# A nanobody against a Brevundimonas winged helix-turn-helix domain

This site poses a mixed chemical problem. A helix presents greasy and charged side chains next to each other, while the neighboring loops and strand offer more hydrocarbon and exposed backbone. A binder has to cover the nonpolar parts without stranding polar groups.

The target is a winged helix-turn-helix domain-containing protein from Brevundimonas, possibly just one domain of it: MASLPSNSSVVAAKEHLLSGNPLTRMEALVLFGCSNLPEVIFELKRDGYHVTKKNVAYAAAMARINQHAVLKPPANLPIREITFTEYRVSQ

The starting nanobody (VHH) is: DVQLVESGGGLVQPGGSLRLSCAASESISNIYALAWYRQGPGEQRELVAVIFSSGRINYADSVKGRFTISRDNAKNMVYLLMSNLRPEDTAVYYCNRAFKRPWGQGTQVTVSS

Backbone model:
């Protein structure tokens, strides 16, 4: 009997998205340990889910991370100008 | 396709409790994500709670701590136990696979004194 691959970080990121929450690659890595968010998005699309995306600032993703952690970027990083793609599952 | 039929709605006073039920026409054992949604008057349908086959559960912030979703794979049932109900919980409640169509008829919950 084939066992399903156990990848708890991929499953956690997928379930976060399937709970109606947005996700960027930075958040996937820091909050869920998921370094390959594009693979998660590919799997969701393959499974028939509609995924939308928009660009968001590093600062916005950092603010969500910092509800759970302490992320303190270097002082000269342009966090308002650097962007990430934010994904969301929709109906 | 599996058919999911909601029941258990009704009129309840603020602070009251109600348990909604969702009966599936086929086995739900292999359904990855089952969810309750609601649609209030003049509002868009919103996700209330989702339960995954892993047992992981997520709730909308507005219901966290008051509502409990569960699934009984042996009985092919999904439940939503609603406690400490408020007038703003008044809505038609729908049970479905997460982010999938079509929708059932739903069950009306009215919280009113």
């Amino acid at each position: 009997m084939a066992s399903l691959p156990s990848n708890s970080s991929v499953v956690a990121a997928k379930e976060h998205l399937l709970s109606g929450n947005p996700l960027t690659r930075m958040e996937a890595l820091v909050l869920f340990g998921c370094s390959n968010l594009p693979e998660v998005i590919f799997e969701l699309k393959r499974d028939g889910y509609h995924v939308t995306k928009k660009n968001v600032a590093y600062a916005a993703a950092m603010a969500r991370i910092n509800q759970h952690a302490v992320l303190k970027p270097p002082a000269n990083l342009p966090i308002r100008e650097i962007t990430f793609t934010e994904y969301r599952v929709s109906q | 396709d599996v058919q999911l039929v909601e029941s258990g709605g009704g009129l309840v006073q603020p602070g009251g409790s109600l348990r909604l039920s969702c009966a599936a026409s086929e086995s739900i054992s292999n359904i990855y994500a089952l969810a309750w949604y609601r649609q209030g008057p003049g509002e868009q349908r919103e996700l209330v709670a989702v339960i995954f086959s892993s047992g992981r559960i997520n709730y909308a912030d507005s219901v966290k701590g008051r509502f409990t979703i569960s699934r009984d794979n042996a009985k092919n049932m999904v439940y939503l136990l609603m406690s400490n109900l408020r007038p703003e919980d008044t809505a038609v409640y729908y049970c479905n696979r997460a982010f999938k169509r079509p929708w059932g008829q739903g069950t009306q919950v009215t919280v009113s004194s």

Numbering is sequential along each chain, with no antibody scheme. All structures and changes in binding here come from computation, not experiment. Each candidate is compared with the template, the best design up to that point, and mutations are always in the binder.

## CDR1 and CDR3 around the target's Leu18

Y32K is predicted to bind worse than the starting design. In CDR1, Tyr32 lies against the target's Lys14 and Leu18 and hydrogen bonds to its Glu15. The lysine version has no reliable pose. Lysine could in principle pair with Glu15, but it probably covers Leu18 poorly and brings positive charge near Lys14.

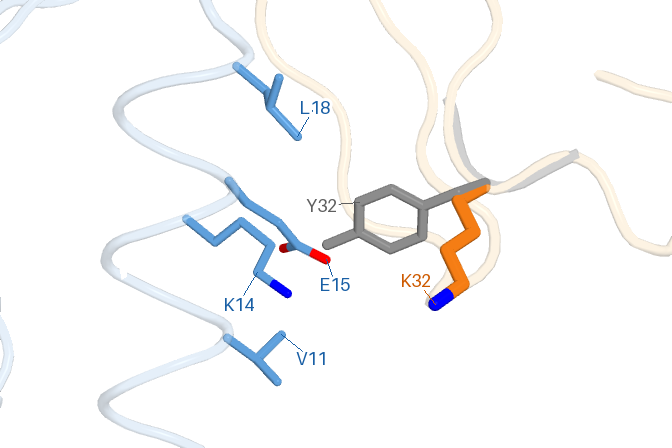
Y32K overlaid on the template's pose near target Val11, Lys14, Glu15 and Leu18, with the old side chain gray, the new one orange and target residues blue. Only one of the repeated predictions is pictured each time, with dashes for its possible hydrogen bonds; the text counts only contacts that most of the models share.

A98G scores level with the template and is not kept. This CDR3 alanine only grazes the target's Tyr49, and glycine brushes Leu18, Tyr49 and Val89. Elsewhere, the binder's Tyr32 loses its hydrogen bond to Glu15, and its Phe99 comes off Leu18 and Tyr49, apparently at little net cost.

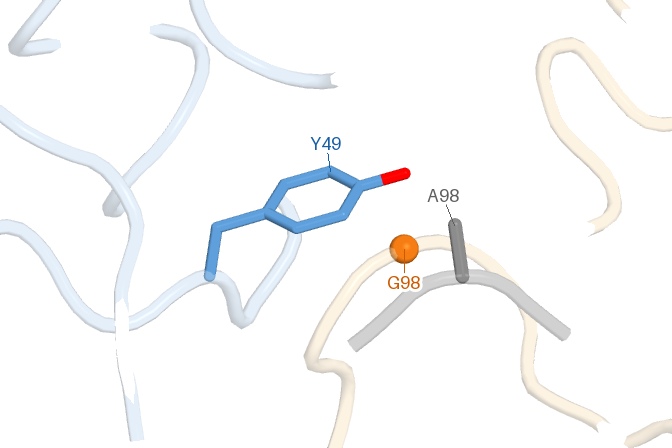
A98G beside target Tyr49.

## CDR2 along the target helix

With V50A/R56P, the nanobody is less likely to bind, by the model. Val50 rests on the target's Ser19, and Arg56 forms a salt bridge with its Glu15. The candidate cannot be placed confidently. Alanine offers less surface, while proline removes the charge and constrains the backbone, so either could be responsible.

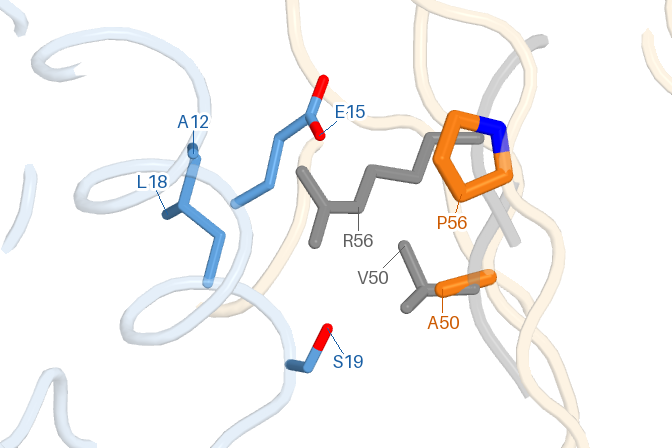
V50A/R56P with target Ala12, Glu15, Leu18 and Ser19.

V50N/S54Y also scores below the template. A polar amide replaces the valine against target Ser19, and a large ring replaces a serine that just reaches target Glu15. Crowding at the helix is plausible, but the pose is too uncertain to tell.

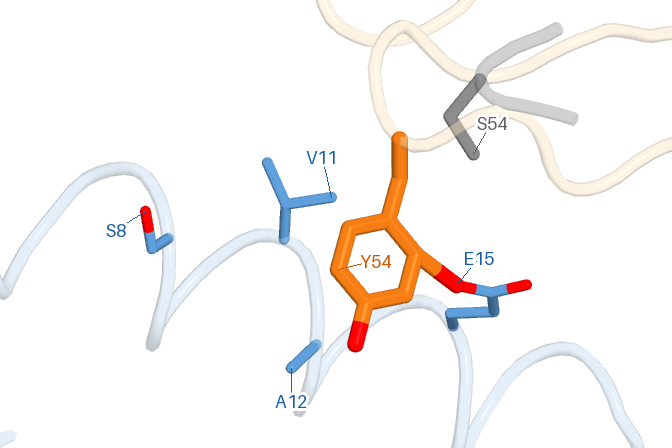
The S54Y mutation with target Ser8, Val11, Ala12 and Glu15.

N58D/F99V leaves predicted binding about unchanged and is set aside. Asn58 in CDR2 hydrogen bonds to target Ser19, while Phe99 in CDR3 spreads over target Leu18, Tyr49, Val89, Ser90 and Gln91. No dependable pose emerges, and the contacts do not explain why giving up that ring seems to cost so little.

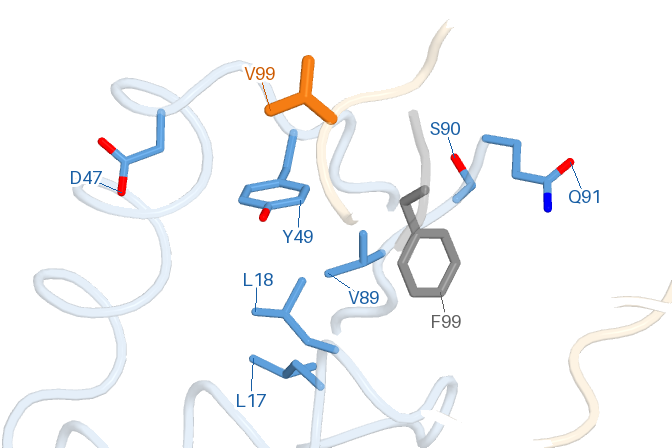
F99V overlaid on the template's pose among target Leu18, Tyr49, Val89, Ser90 and Gln91.

F52L/N58R is predicted to bind more weakly. Phe52 covers the target's Glu15 and Leu18, and Asn58 sits against its Ser19. A long arginine may fit that spot badly, though with two mutations and no clear pose, neither can be singled out.

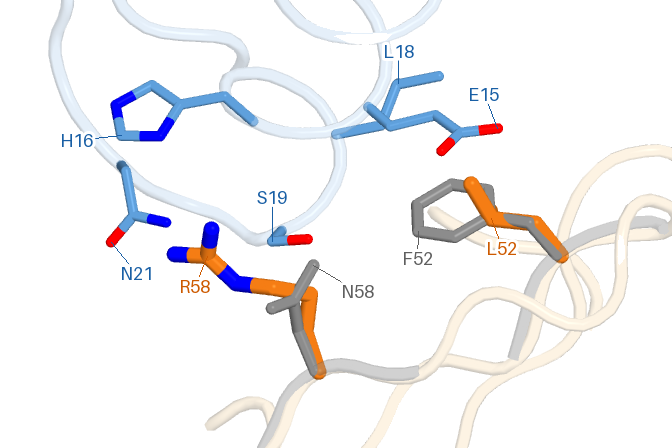
F52L/N58R overlaid on the template's pose beside target Glu15, Leu18 and Ser19.

## CDR3 at the target's loops and strand, and the neighboring CDRs

F99L/K100R is predicted to bind better and becomes the template. Leu99 touches less than phenylalanine does, keeping only the target's Val89 and Gln91. Like the lysine it replaces, Arg100 hydrogen bonds to the backbone of target Asp47 and lies against Tyr49.

Around them, the binder's Arg97 gains a backbone hydrogen bond to Tyr49 and its Arg101 bonds to the backbone of Gln91, while Val50 and Asn58 stop packing on Ser19. My inference is that CDR3 seats better as a whole, though the credit belongs to the pair.

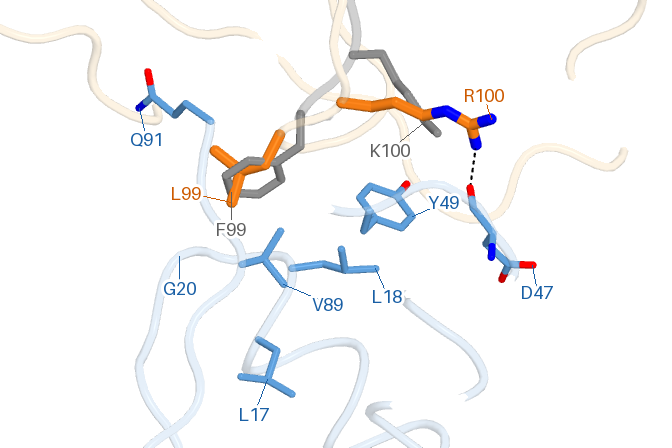
F99L/K100R with target Leu18, Asp47, Tyr49, Val89 and Gln91.

Y32P/A33P scores far below this new template. Here Tyr32 hydrogen bonds to the backbone of target Val11 and covers Lys14, Glu15 and Leu18, with the binder's Ala33 just touching Leu18. The candidate has no trustworthy pose. Consecutive prolines remove the ring and the backbone NH groups, and probably distort CDR1.

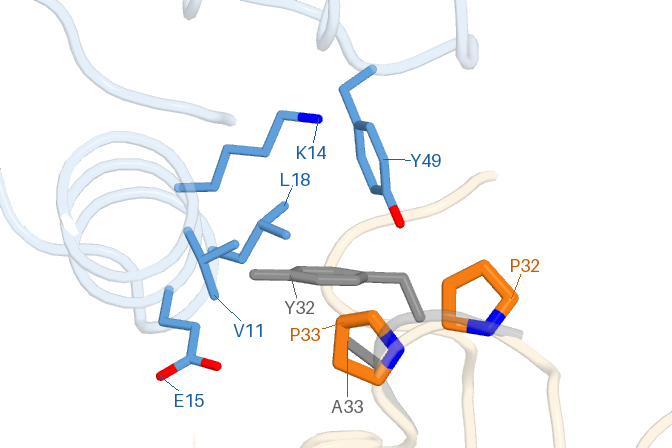
Y32P/A33P with target Val11, Lys14, Glu15, Leu18 and Tyr49.

For R100S, the prediction is weaker binding. Arginine reaches the target's Asp47 backbone and Tyr49 ring, whereas serine makes no lasting contact. The binder's Arg97 also loses its backbone bond to Tyr49, suggesting that a long side chain at 100 steadies the surrounding loop.

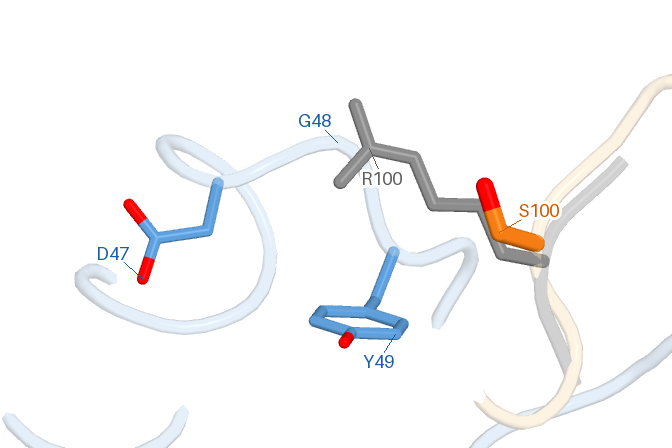
R100S with target Asp47, Gly48 and Tyr49.

L99S is predicted to bind worse. Leucine packs against the target's Val89 and Gln91, and a small hydroxyl side chain presumably cannot replace that nonpolar surface. The serine version has no well-defined pose.

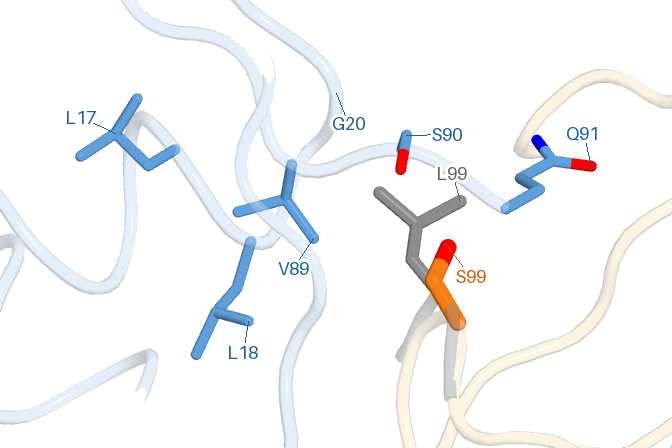
L99S near target Leu18, Val89, Ser90 and Gln91.

F52I/R97F/A98R is much less likely to bind, by the model, and its placement is uncertain. It swaps the ring on target Glu15 and Leu18 for a branched chain, replaces the arginine backbone-bonded to Tyr49, and puts a bulky charge where alanine skims Leu18 and Tyr49. Crowding at 98 is a reasonable but untested explanation.

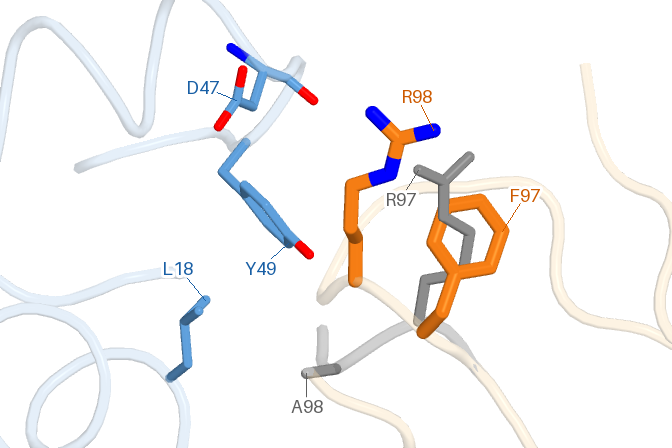
R97F/A98R overlaid on the template's pose near target Leu18, Asp47 and Tyr49.

L99K scores below the template, again without a reliable pose. Lysine has the length to reach the target's Val89 and Gln91, but would bring a charge to a partly greasy patch. Together with the serine result, this suggests that position 99 prefers hydrocarbon.

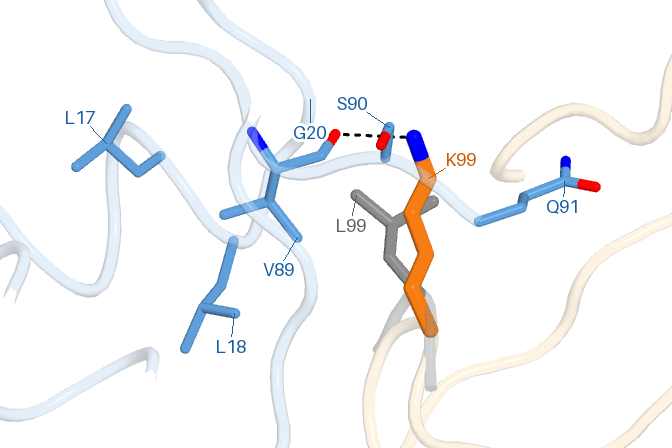
L99K near target Leu18, Val89, Ser90 and Gln91.

## The CDR loops on the helix face

S53R is predicted to bind more tightly and is carried forward as the template. Neither serine nor arginine at this CDR2 position touches the target consistently, so direct contacts do not explain the gain. An effect on loop shape or longer-range electrostatics is possible.

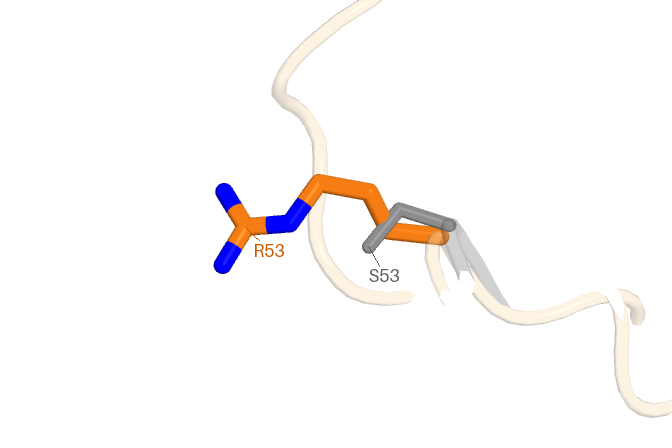
S53R, with no target residue close enough to draw.

Y32L/R97K/R101Y is predicted to bind far more weakly. Leu32 actually packs on the target's Lys14 and Leu18, which Tyr32 only grazes in this template, and the binder's Ala33 and Leu99 also settle onto Leu18 as Ala98 leaves it.

However, Lys97 rests on target Tyr49 without the backbone bond, Tyr101 loses the bond to Gln91 and hardly touches it, and Arg100 lets go of the Asp47 backbone. Framework Leu47 also leaves target Ser19. The added packing seemingly cannot repay the lost CDR3 hydrogen bonds.

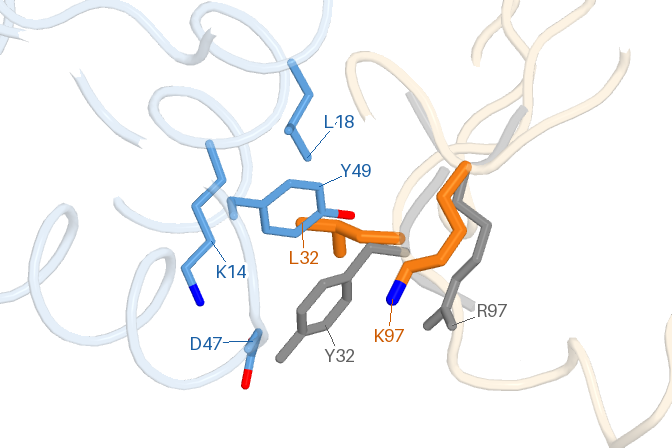
Y32L/R97K with target Lys14, Leu18, Asp47 and Tyr49.

Y32R/L99Y scores well below the template and yields no convincing pose. Arginine replaces a ring lightly touching target Lys14, Leu18 and Asp47, while tyrosine replaces the leucine on Val89 and Gln91. Charge near Lys14 may hurt, as with Y32K, and so may the larger, more polar side chain at 99.

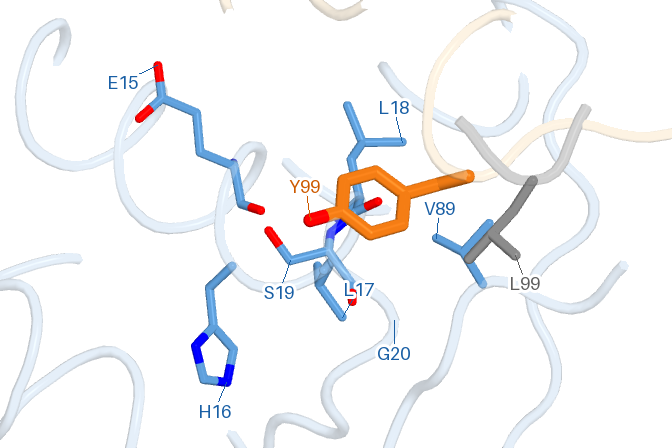
L99Y overlaid on the template's pose near target Leu18, Ser19, Gly20 and Val89.

F52L/G55E/A98G is predicted to bind much better and becomes the template. Leu52 keeps the contact with target Glu15 but gives up Leu18. Position 55 makes no steady contact before or after, and Gly98 only brushes Leu18, Tyr49 and Val89, where alanine packs on Leu18.

The binder's Arg53 and Ser54 now form backbone hydrogen bonds to Glu15, and its Tyr32 packs on Val11. The Arg56 salt bridge is lost, along with the Asn58 hydrogen bond and Leu47 packing at target Ser19. Smaller side chains may let CDR2 settle around Glu15. Still, F52L appears earlier in a lower-scoring pair and A98G alone is neutral in the starting design, so the gain may depend on context.

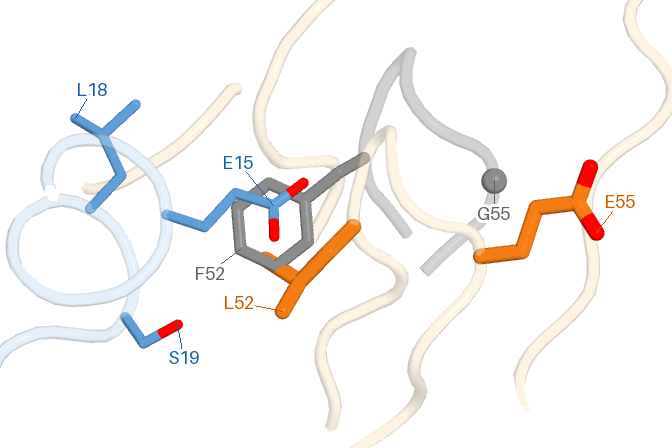
F52L/G55E with target Glu15, Leu18 and Ser19.

## What this target wants

The best design overall carries F52L/S53R/G55E/A98G/F99L/K100R and scores far above the start, with a moderately confident modelled interface: DVQLVESGGGLVQPGGSLRLSCAASESISNIYALAWYRQGPGEQRELVAVILRSERINYADSVKGRFTISRDNAKNMVYLLMSNLRPEDTAVYYCNRGLRRPWGQGTQVTVSS

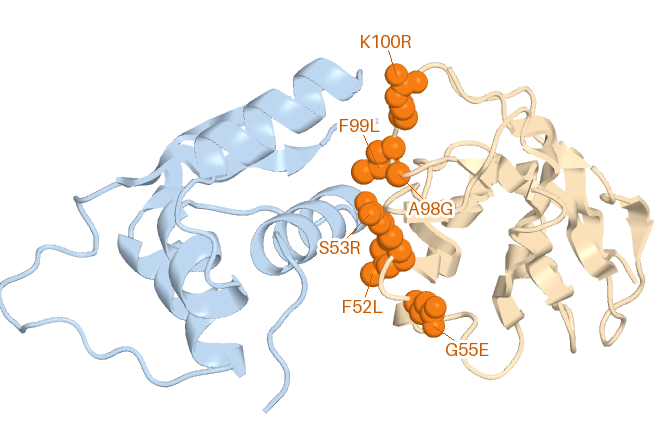
The final complex, with the target pale blue, the binder pale orange and side chains that differ from the start as orange spheres.

On the helix, the predictions favor Tyr32 covering the target's Val11, Lys14 and Leu18, with the binder's Ala33 also on Leu18. Target Glu15 is best served here by packing from Leu52 and hydrogen bonds from the CDR2 backbone and Ser54. The starting salt bridge and Ser19 contacts appear dispensable, and Arg53 is favored for reasons that remain unclear.

In CDR3, they favor a small residue at 98, a moderately sized hydrophobe at 99 against target Val89 and Gln91, and a long hydrogen-bond donor at 100 reaching Asp47 and Tyr49. Keep the binder's Arg97 bonded to Tyr49 and its Arg101 to Gln91, which framework Arg45 and Trp103 also contact.

The predictions disfavor lysine at 32, serine or lysine at 99, and serine at 100. On weaker evidence from combined mutations, they also argue against prolines in CDR1, bulk at 98, and trading CDR3 hydrogen bonds for extra packing.